Point mutations in a minibinder against bacterial Coq4

Target, the bacterial coenzyme Q (ubiquinone) biosynthesis protein Coq4: MNNLFKTIKYLRKQLIIWLFENSQRIYTRLFKHHESWHISKSDLLKMPKPSFGRHLGDFLNKNNFELIPKVERHDCYHVLCGYSTNVEDEIALQCLCYGNGKRSLYLYGAIILGVTILPDYYAYYYKSYKTGKSANPFHHFDYKKLLHVSIEDFRKTIFSKPELYNLNLIQS

Starting minibinder, 81 residues: MSEEKRELLAIAVYFAYLAGFGAEMIMRIFRTLESYELSESGESKRERARAFVEEKGLEIPENVDNEEVLKAFAEEVEARR

The predicted pose of the binder on its target:
């Protein structure tokens, strides 16, 4: 019986969620240097179903998010790589981005704090890191220009077939 | 087989222009695309990539398996961007 263990895990998840929400405010305030896209969720939802932009719109809509100015790229990583929005998924996505070559203060903080507070998913984090390391670089793309392309085609330019399988984006 | 690989290179060029990436990324995308089977329909993406390459006046080399040929072509694409 592990009800205490489940309760402690829940509290640890709540702690890391609180830390991410507050650090996001500070990070955006300090590092908002790129131009906002000026594209709404409703604009994305009008795009053709196979497009990357439509999948971004669907992701935002499913999670009741809006496209936040100057942080649009983070949501694109979720969509491209197929990561959900649970706290362990956010940490794993940061590990994938770190493996891919992305380096930022926010990313370091998210990984260090996330792995320290929520080490329960270490195998998932490590697998995500390894997948990002072997994949083609994706963190420098101008994603606004790629909204109209097929998400399937886009993923195939970045990930090999084994990597897509590891990300649960294809079935064997 | 050679024609199919040349179409994959056209797709790599297309994405590199869209993303603003240079020769190294063109070659990486091309090699990644080569790892997939060409059994699935991709006619609309191949048509867009082919049309794009023709619009830019680029000539995809015949021997894309040769690393020196591939690199020289990718550098030409980067220079014309």
């Amino acid at each position: 019986m592990n009800n205490l263990f489940k309760t402690i895990k829940y509290l640890r998840k709540q702690l890391i969620i609180w830390l991410f929400e507050n650090s996001q405010r500070i990070y955006t305030r300090l590092f908002k240097h790129h131009e906002s896209w000026h594209i709404s969720k409703s604009d994305l939802l009008k795009m053709p179903k196979p497009s990357f932009g439509r999948h971004l719109g669907d992701f935002l809509n499913k999670n009741n998010f809006e496209l936040i100015p100057k942080v649009e790229r983070h949501d694109c990583y979720h969509v491209l790589c197929g990561y959900s929005t649970n706290v362990e998924d956010e940490i794993a996505l940061q590990c994938l981005c770190y493996g891919n070559g992305k380096r930022s203060l926010y990313l370091y903080g998210a990984i260090i704090l996330g792995v320290t507070i929520l080490p329960d998913y270490y195998a998932y984090y490590y697998k995500s890191y390894k997948t990002g390391k072997s994949a083609n670089p994706f963190h420098h793309f101008d994603y606004k220009k790629l909204l109209h392309v097929s998400i399937e085609d886009f993923r195939k330019t970045i990930f090999s077939k084994p990597e897509l399988y590891n990300l649960n984006l294809i079935q064997s | 087989m050679s024609e199919e690989k040349r179409e994959l290179l056209a797709i790599a060029v297309y994405f590199a222009y869209l993303a603003g990436f240079g020769a190294e990324m063109i070659m990486r995308i091309f090699r990644t695309l080569e790892s997939y089977e060409l059994s699935e329909s991709g006619e609309s993406k191949r048509e867009r990539a082919r049309a794009f390459v023709e619009e830019k006046g680029l000539e995809i080399p015949e021997n894309v398996d040769n690393e020196e040929v591939l690199k020289a072509f990718a550098e030409e694409v980067e220079a014309r961007r």

All structures and binding effects here were computed rather than measured, so they may be mistaken.

Step 1. M25T was classified as affinity-reducing in the prediction. In the starting design, the first parent, Met25 on binder helix 2 lay against target Asn136 and Pro137. The mutant could not be placed reliably on the target, so it is only an inference that the short, branched threonine lacked the necessary reach.

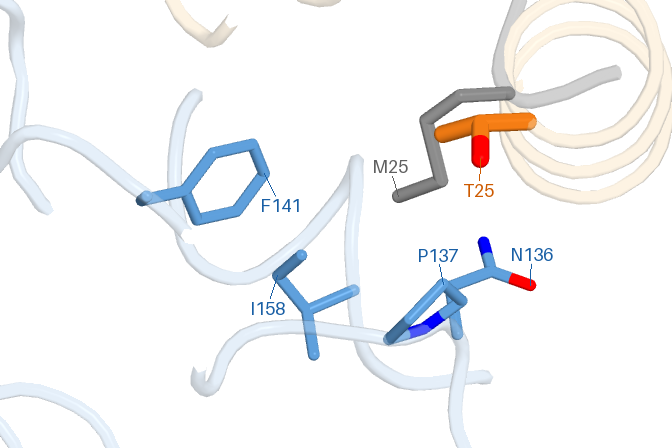
M25T beside target Asn136, Pro137 and Phe141, with the old side chain gray, the new one orange and target residues blue. In every panel, a dashed line is a polar contact in that particular model; the text goes by what most predictions agree on, which may be fewer bonds.

Step 2. Owing to R28Y, the modelled complex weakened. Arg28, a turn further along binder helix 2, also leaned on target Asn136 and Pro137. No dependable binding arrangement emerged with tyrosine, whose rigid ring may have suited this target loop less well than a flexible chain.

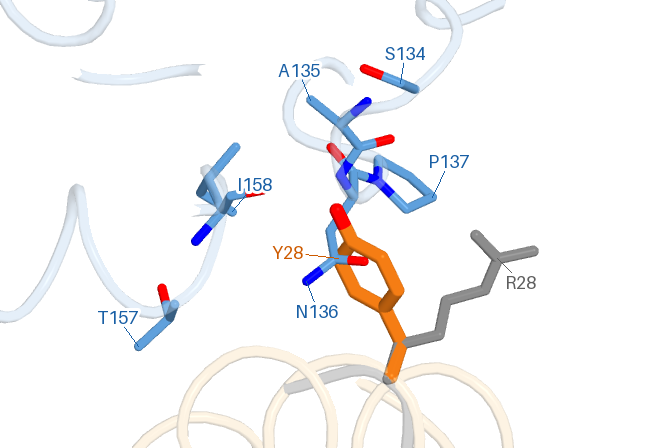
R28Y superimposed on the parent's pose, near target Ala135, Asn136 and Pro137.

Step 3. The verdict on K45F was greatly improved predicted binding, and the mutant became the parent. Lys45 on binder helix 3 had formed a salt bridge with target Asp153. Phenylalanine gave up the charge pair but stayed against Asp153 and extended to target Val149 and Thr157. Binder Phe15 exchanged target Val149 for Phe141, while binder Leu33 reached Thr157. Covering nonpolar surface probably outweighed the lost salt bridge.

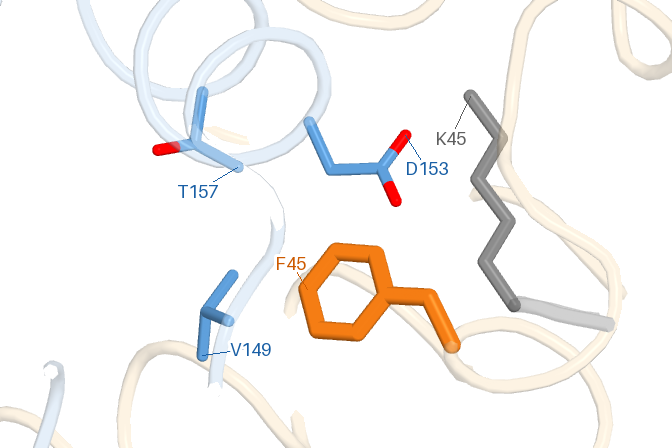
K45F with target Val149, Asp153 and Thr157.

Step 4. F15H was classed as strongly reducing computed affinity. Phe15 on binder helix 1 had nestled among target Phe141, Leu146, Phe154 and Thr157. The mutant's placement was uncertain, but a polar imidazole would plausibly be a poor match for such a greasy patch.

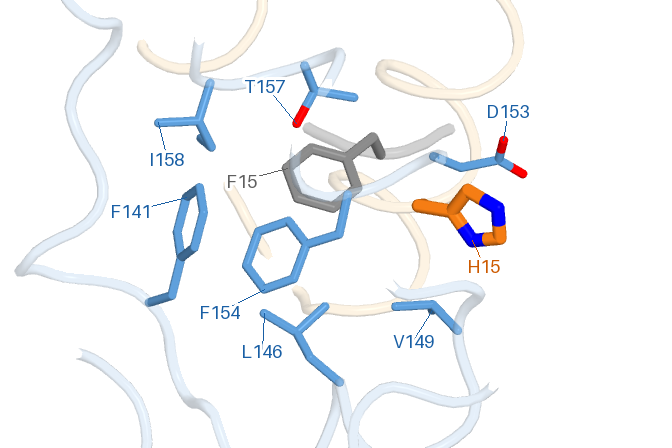
F15H amid target Phe141, Leu146, Phe154 and Thr157.

Step 5. With T32A, the predicted complex became far weaker. Thr32 on binder helix 2 had hydrogen-bonded to target Asn136 and rested against Phe159. Alanine merely grazed target Lys156, and binder Leu33 lost contact with target Thr157. The hydroxyl and the packing went together, so either could have accounted for the drop.

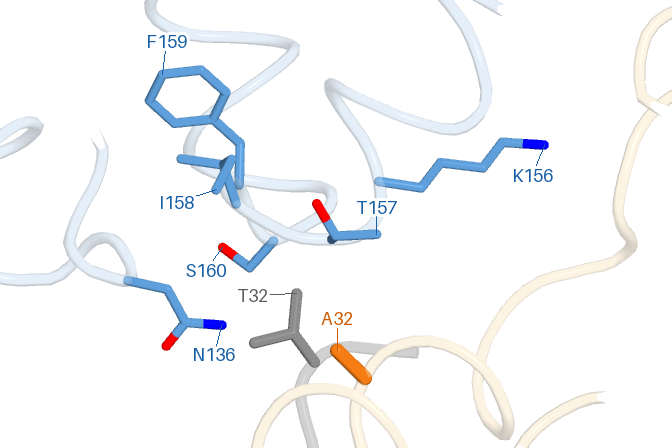
T32A near target Asn136, Lys156, Thr157 and Phe159.

Step 6. For G42S, the computed verdict was improved binding, and the mutation was carried forward. Gly42, in the binder loop between helices 2 and 3, already made a backbone hydrogen bond with target Asp153. Serine kept it and also bonded to that aspartate through its hydroxyl. The new bond may have helped, as may the stiffening that comes from replacing glycine.

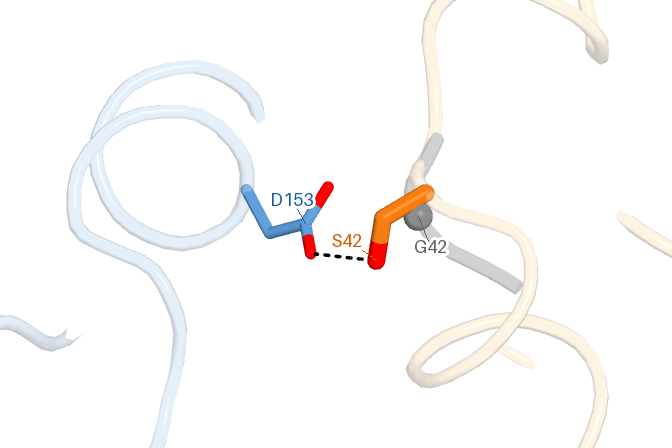
G42S next to target Asp153.

Step 7. S41L was classified as enhancing predicted affinity and joined the parent. In the same binder loop, Ser41 had only brushed target Asp153, whereas leucine settled against target Lys156. Binder Ala19 also picked up target Leu146. Lysine has a long hydrocarbon stem beneath its charge, which likely gave leucine a useful surface.

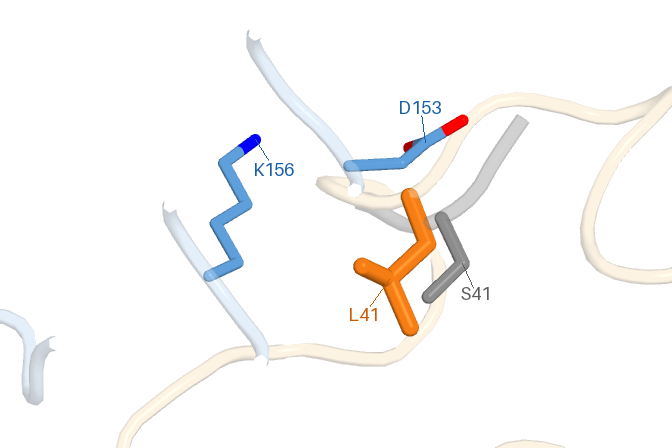
S41L with target Asp153 and Lys156.

Step 8. As a result of F15Y, the modelled complex weakened. Binder Tyr15 retained target Phe154 and Thr157 but lost Leu146. Elsewhere, binder Leu33 left target Thr157, and binder Ser42 lost its backbone bond to target Asp153. The added hydroxyl seems to have been hard to accommodate in this nonpolar site.

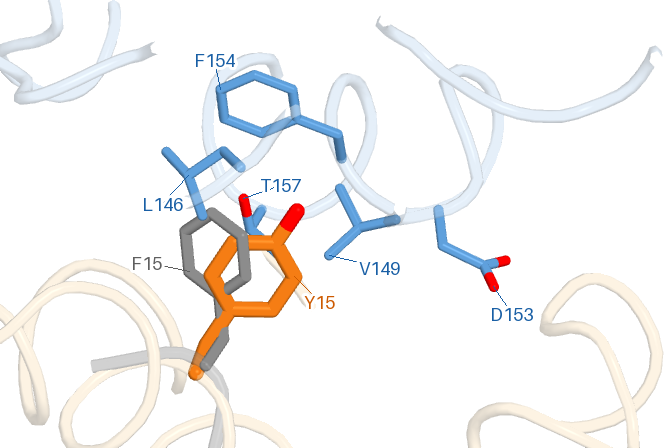
F15Y near target Leu146, Phe154 and Thr157.

Step 9. The verdict on F15W was reduced predicted binding. Binder Trp15 kept target Leu146, Phe154 and Thr157, added Val149 and hydrogen-bonded to Thr157, so its own contacts did not explain the result. Its bulk may have displaced other binder residues: Ala19 lost target Leu146, and Arg28 left target Pro137 as its hydrogen bonds rearranged.

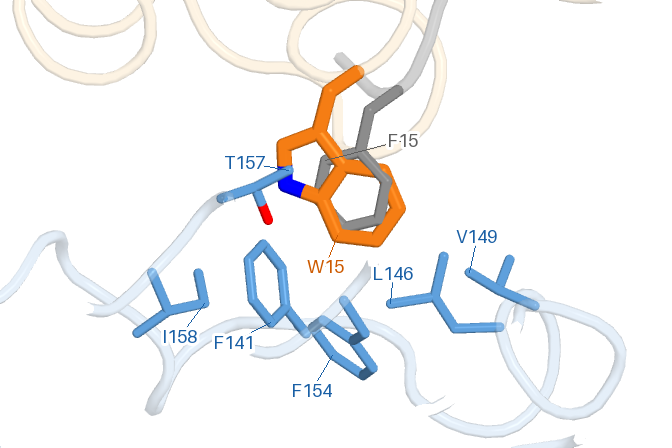
F15W among target Leu146, Val149, Phe154 and Thr157.

Step 10. S42R came out as affinity-neutral in the prediction, so the parent kept serine. Binder Arg42 preserved the backbone bond to target Asp153 and traded the side-chain bond for packing against target Pro50, Ser150 and Asp153. Either that packing compensated, or what mattered in this loop was simply having something other than glycine.

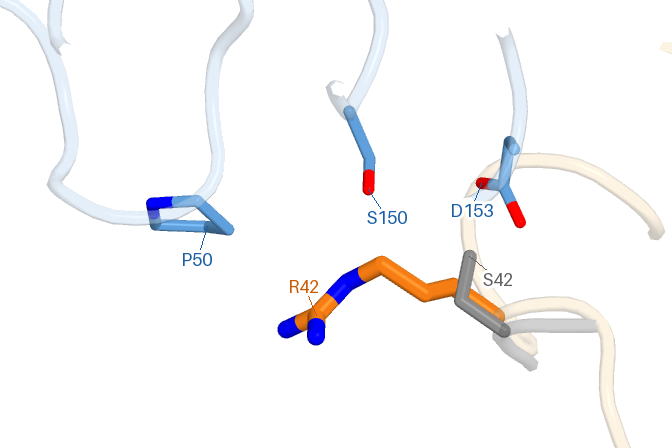
S42R with target Pro50, Ser150 and Asp153.

Step 11. Owing to F15I, the predicted complex strengthened, giving a new parent. Binder Ile15 let go of target Leu146 and Phe154, kept Thr157 and gained Val149. Binder Phe45 also met Val149, while binder Ala19 lost Leu146 but formed a backbone-to-backbone hydrogen bond with target Asp142. Since histidine, tyrosine and tryptophan had all fared worse than phenylalanine, a compact, wholly nonpolar side chain probably let helix 1 seat better.

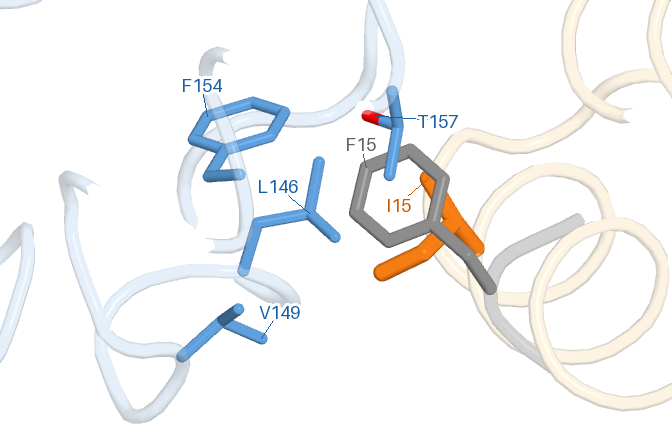
F15I beside target Leu146, Val149, Phe154 and Thr157.

Step 12. A19Y was classed as sharply reducing computed affinity. Ala19 on binder helix 1 had sat against target Phe141. Tyrosine reached target Leu146 and Phe154 as well, but the backbone bond to Asp142 disappeared. Binder Ile15, Leu18 and Phe21 lost target Val149, Leu146 and His140, respectively, suggesting that the ring made room for itself at its neighbours' expense.

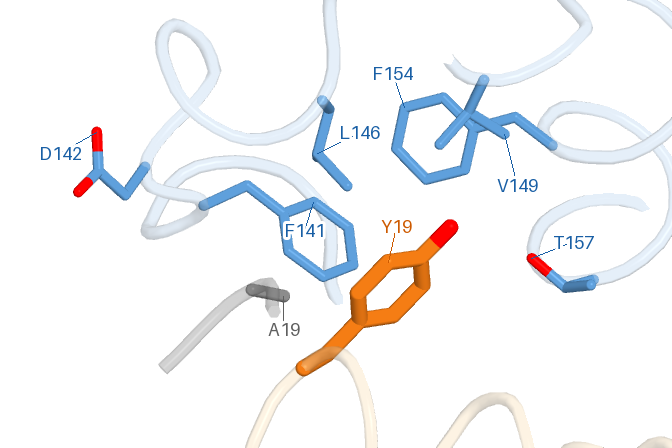
A19Y near target Phe141, Asp142, Leu146 and Phe154.

Step 13. With Y36D, the modelled complex weakened greatly. Tyr36, in the binder loop after helix 2, had lain across target Lys156, Ser160, Lys161 and Leu164 and hydrogen-bonded to the backbone of Phe159 and Lys161. Aspartate made no lasting contact, and binder Thr32 lost target Phe159. A negative charge was apparently no substitute for the ring and hydroxyl, even at a site lined with lysines.

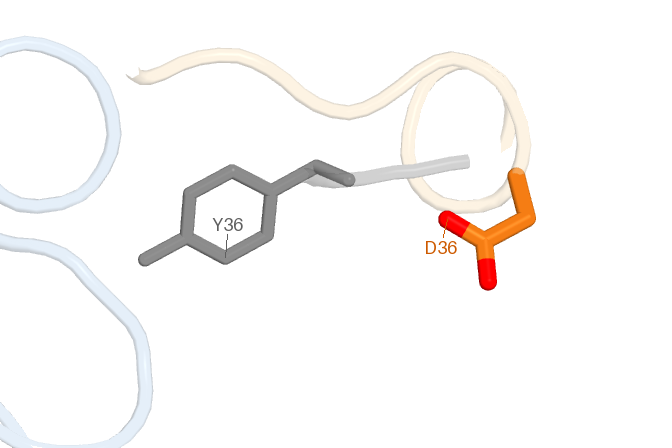
Y36D, with the parent binder superimposed on the new pose and no target residue near enough to draw.

Step 14. The computed verdict on L33S was reduced binding. Leu33 on binder helix 2 had pressed against target Thr157, whereas serine made only a glancing contact with Lys156. The small polar residue presumably left part of that target helix uncovered.

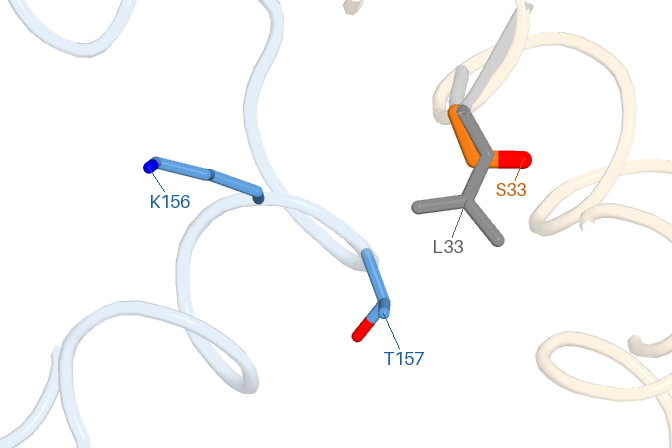
L33S with target Lys156 and Thr157.

Step 15. F45L was classified as neutral for predicted affinity, and phenylalanine stayed. Binder Leu45 touched target Asp153 but no longer Val149 or Thr157, a loss that carried no clear cost. This suggested that the earlier gain over lysine owed more to hydrophobic character than to the ring's particular contacts.

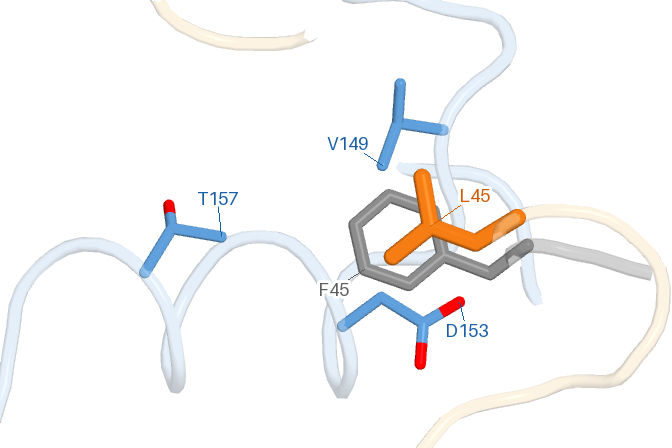
F45L beside target Val149, Asp153 and Thr157.

Step 16. After L70V, the modelled complex held about as well as before, and the parent was unchanged. Neither residue at this position on binder helix 4 had a persistent contact with the target, consistent with a conservative swap away from the interface.

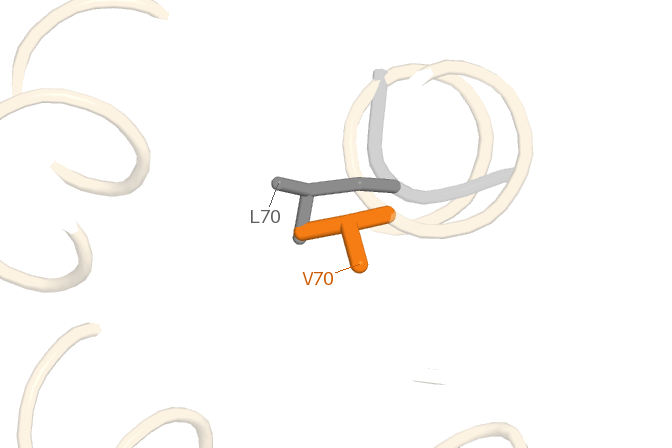
L70V, with no target residue close enough to show.

Step 17. The verdict on A19R was reduced predicted binding. Binder Arg19 lay against target His140 and Phe141 but, like tyrosine, forfeited the backbone bond to Asp142. Binder Phe21 lost His140, and binder Met25 lost Phe141. With two chemically different large residues both faring worse, small size looked like the requirement here.

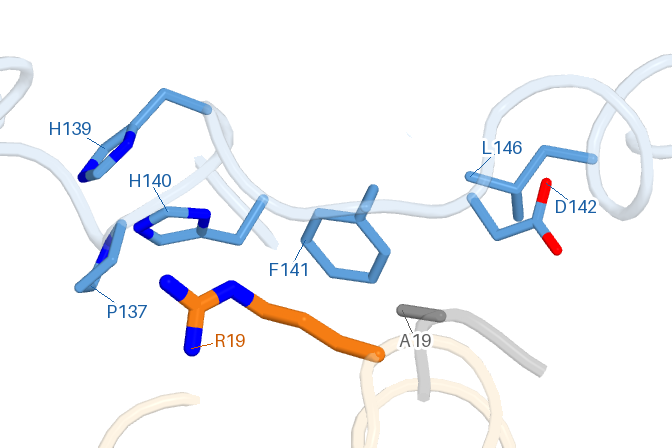
A19R near target His140, Phe141 and Asp142.

Step 18. I29T was classed as affinity-reducing in the prediction. On binder helix 2, both Ile29 and Thr29 touched target Thr157, so the direct contacts offered little explanation. Binder Ile15 lost target Val149, while binder Leu18 gained target His148. A smaller, more polar side chain may have packed less snugly.

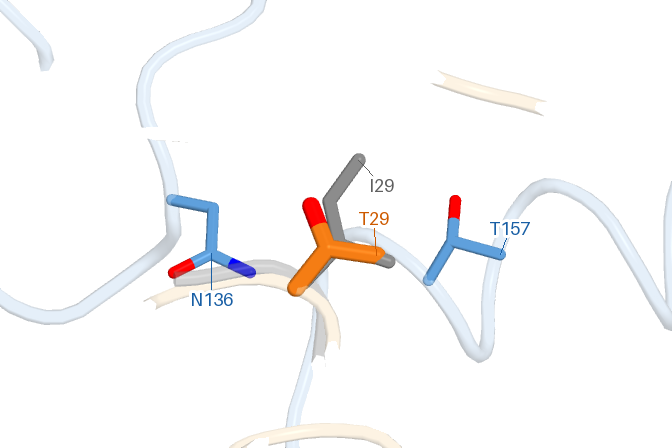
I29T with target Asn136 and Thr157.

The best design combined K45F, G42S, S41L and F15I. It had a confidently modelled interface and was predicted to bind far better than the start.

Final sequence: MSEEKRELLAIAVYIAYLAGFGAEMIMRIFRTLESYELSELSESFRERARAFVEEKGLEIPENVDNEEVLKAFAEEVEARR

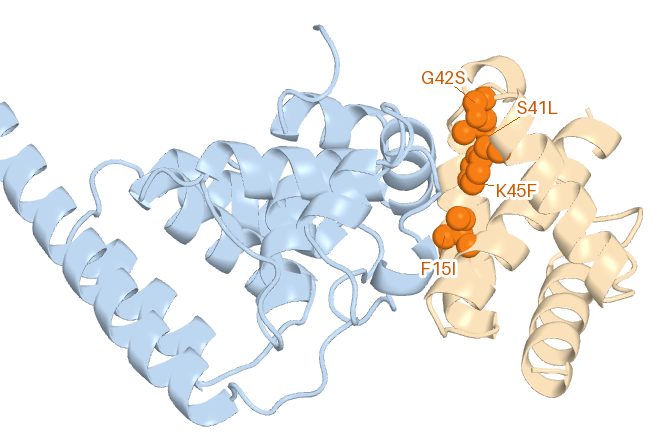
The whole final complex, with the target pale blue, the binder pale orange and the side chains that differ from the start as orange spheres.

Overall, the predictions favored nonpolar cover around target Val149 and Thr157. On the binder, that meant compact isoleucine at position 15, Ile29 and Leu33 on helix 2, and phenylalanine or leucine at 45. Beside target Phe141, they favored alanine at binder position 19, whose backbone could pair with target Asp142.

Around that patch, binder Thr32 and Tyr36 each combined packing with hydrogen bonding, and replacing either was predicted to be very costly. Long, flexible binder Met25 and Arg28 were preferred by target Pro137, leucine at binder position 41 by target Lys156, and serine or arginine at 42 by target Asp153.

The predictions disfavored polar or oversized rings at binder position 15, large side chains at 19, tyrosine at 28, and shorter polar replacements at 25, 29, 33 or 36. Extra contacts from a bulky side chain at 15 or 19 did not pay when neighbouring residues lost theirs.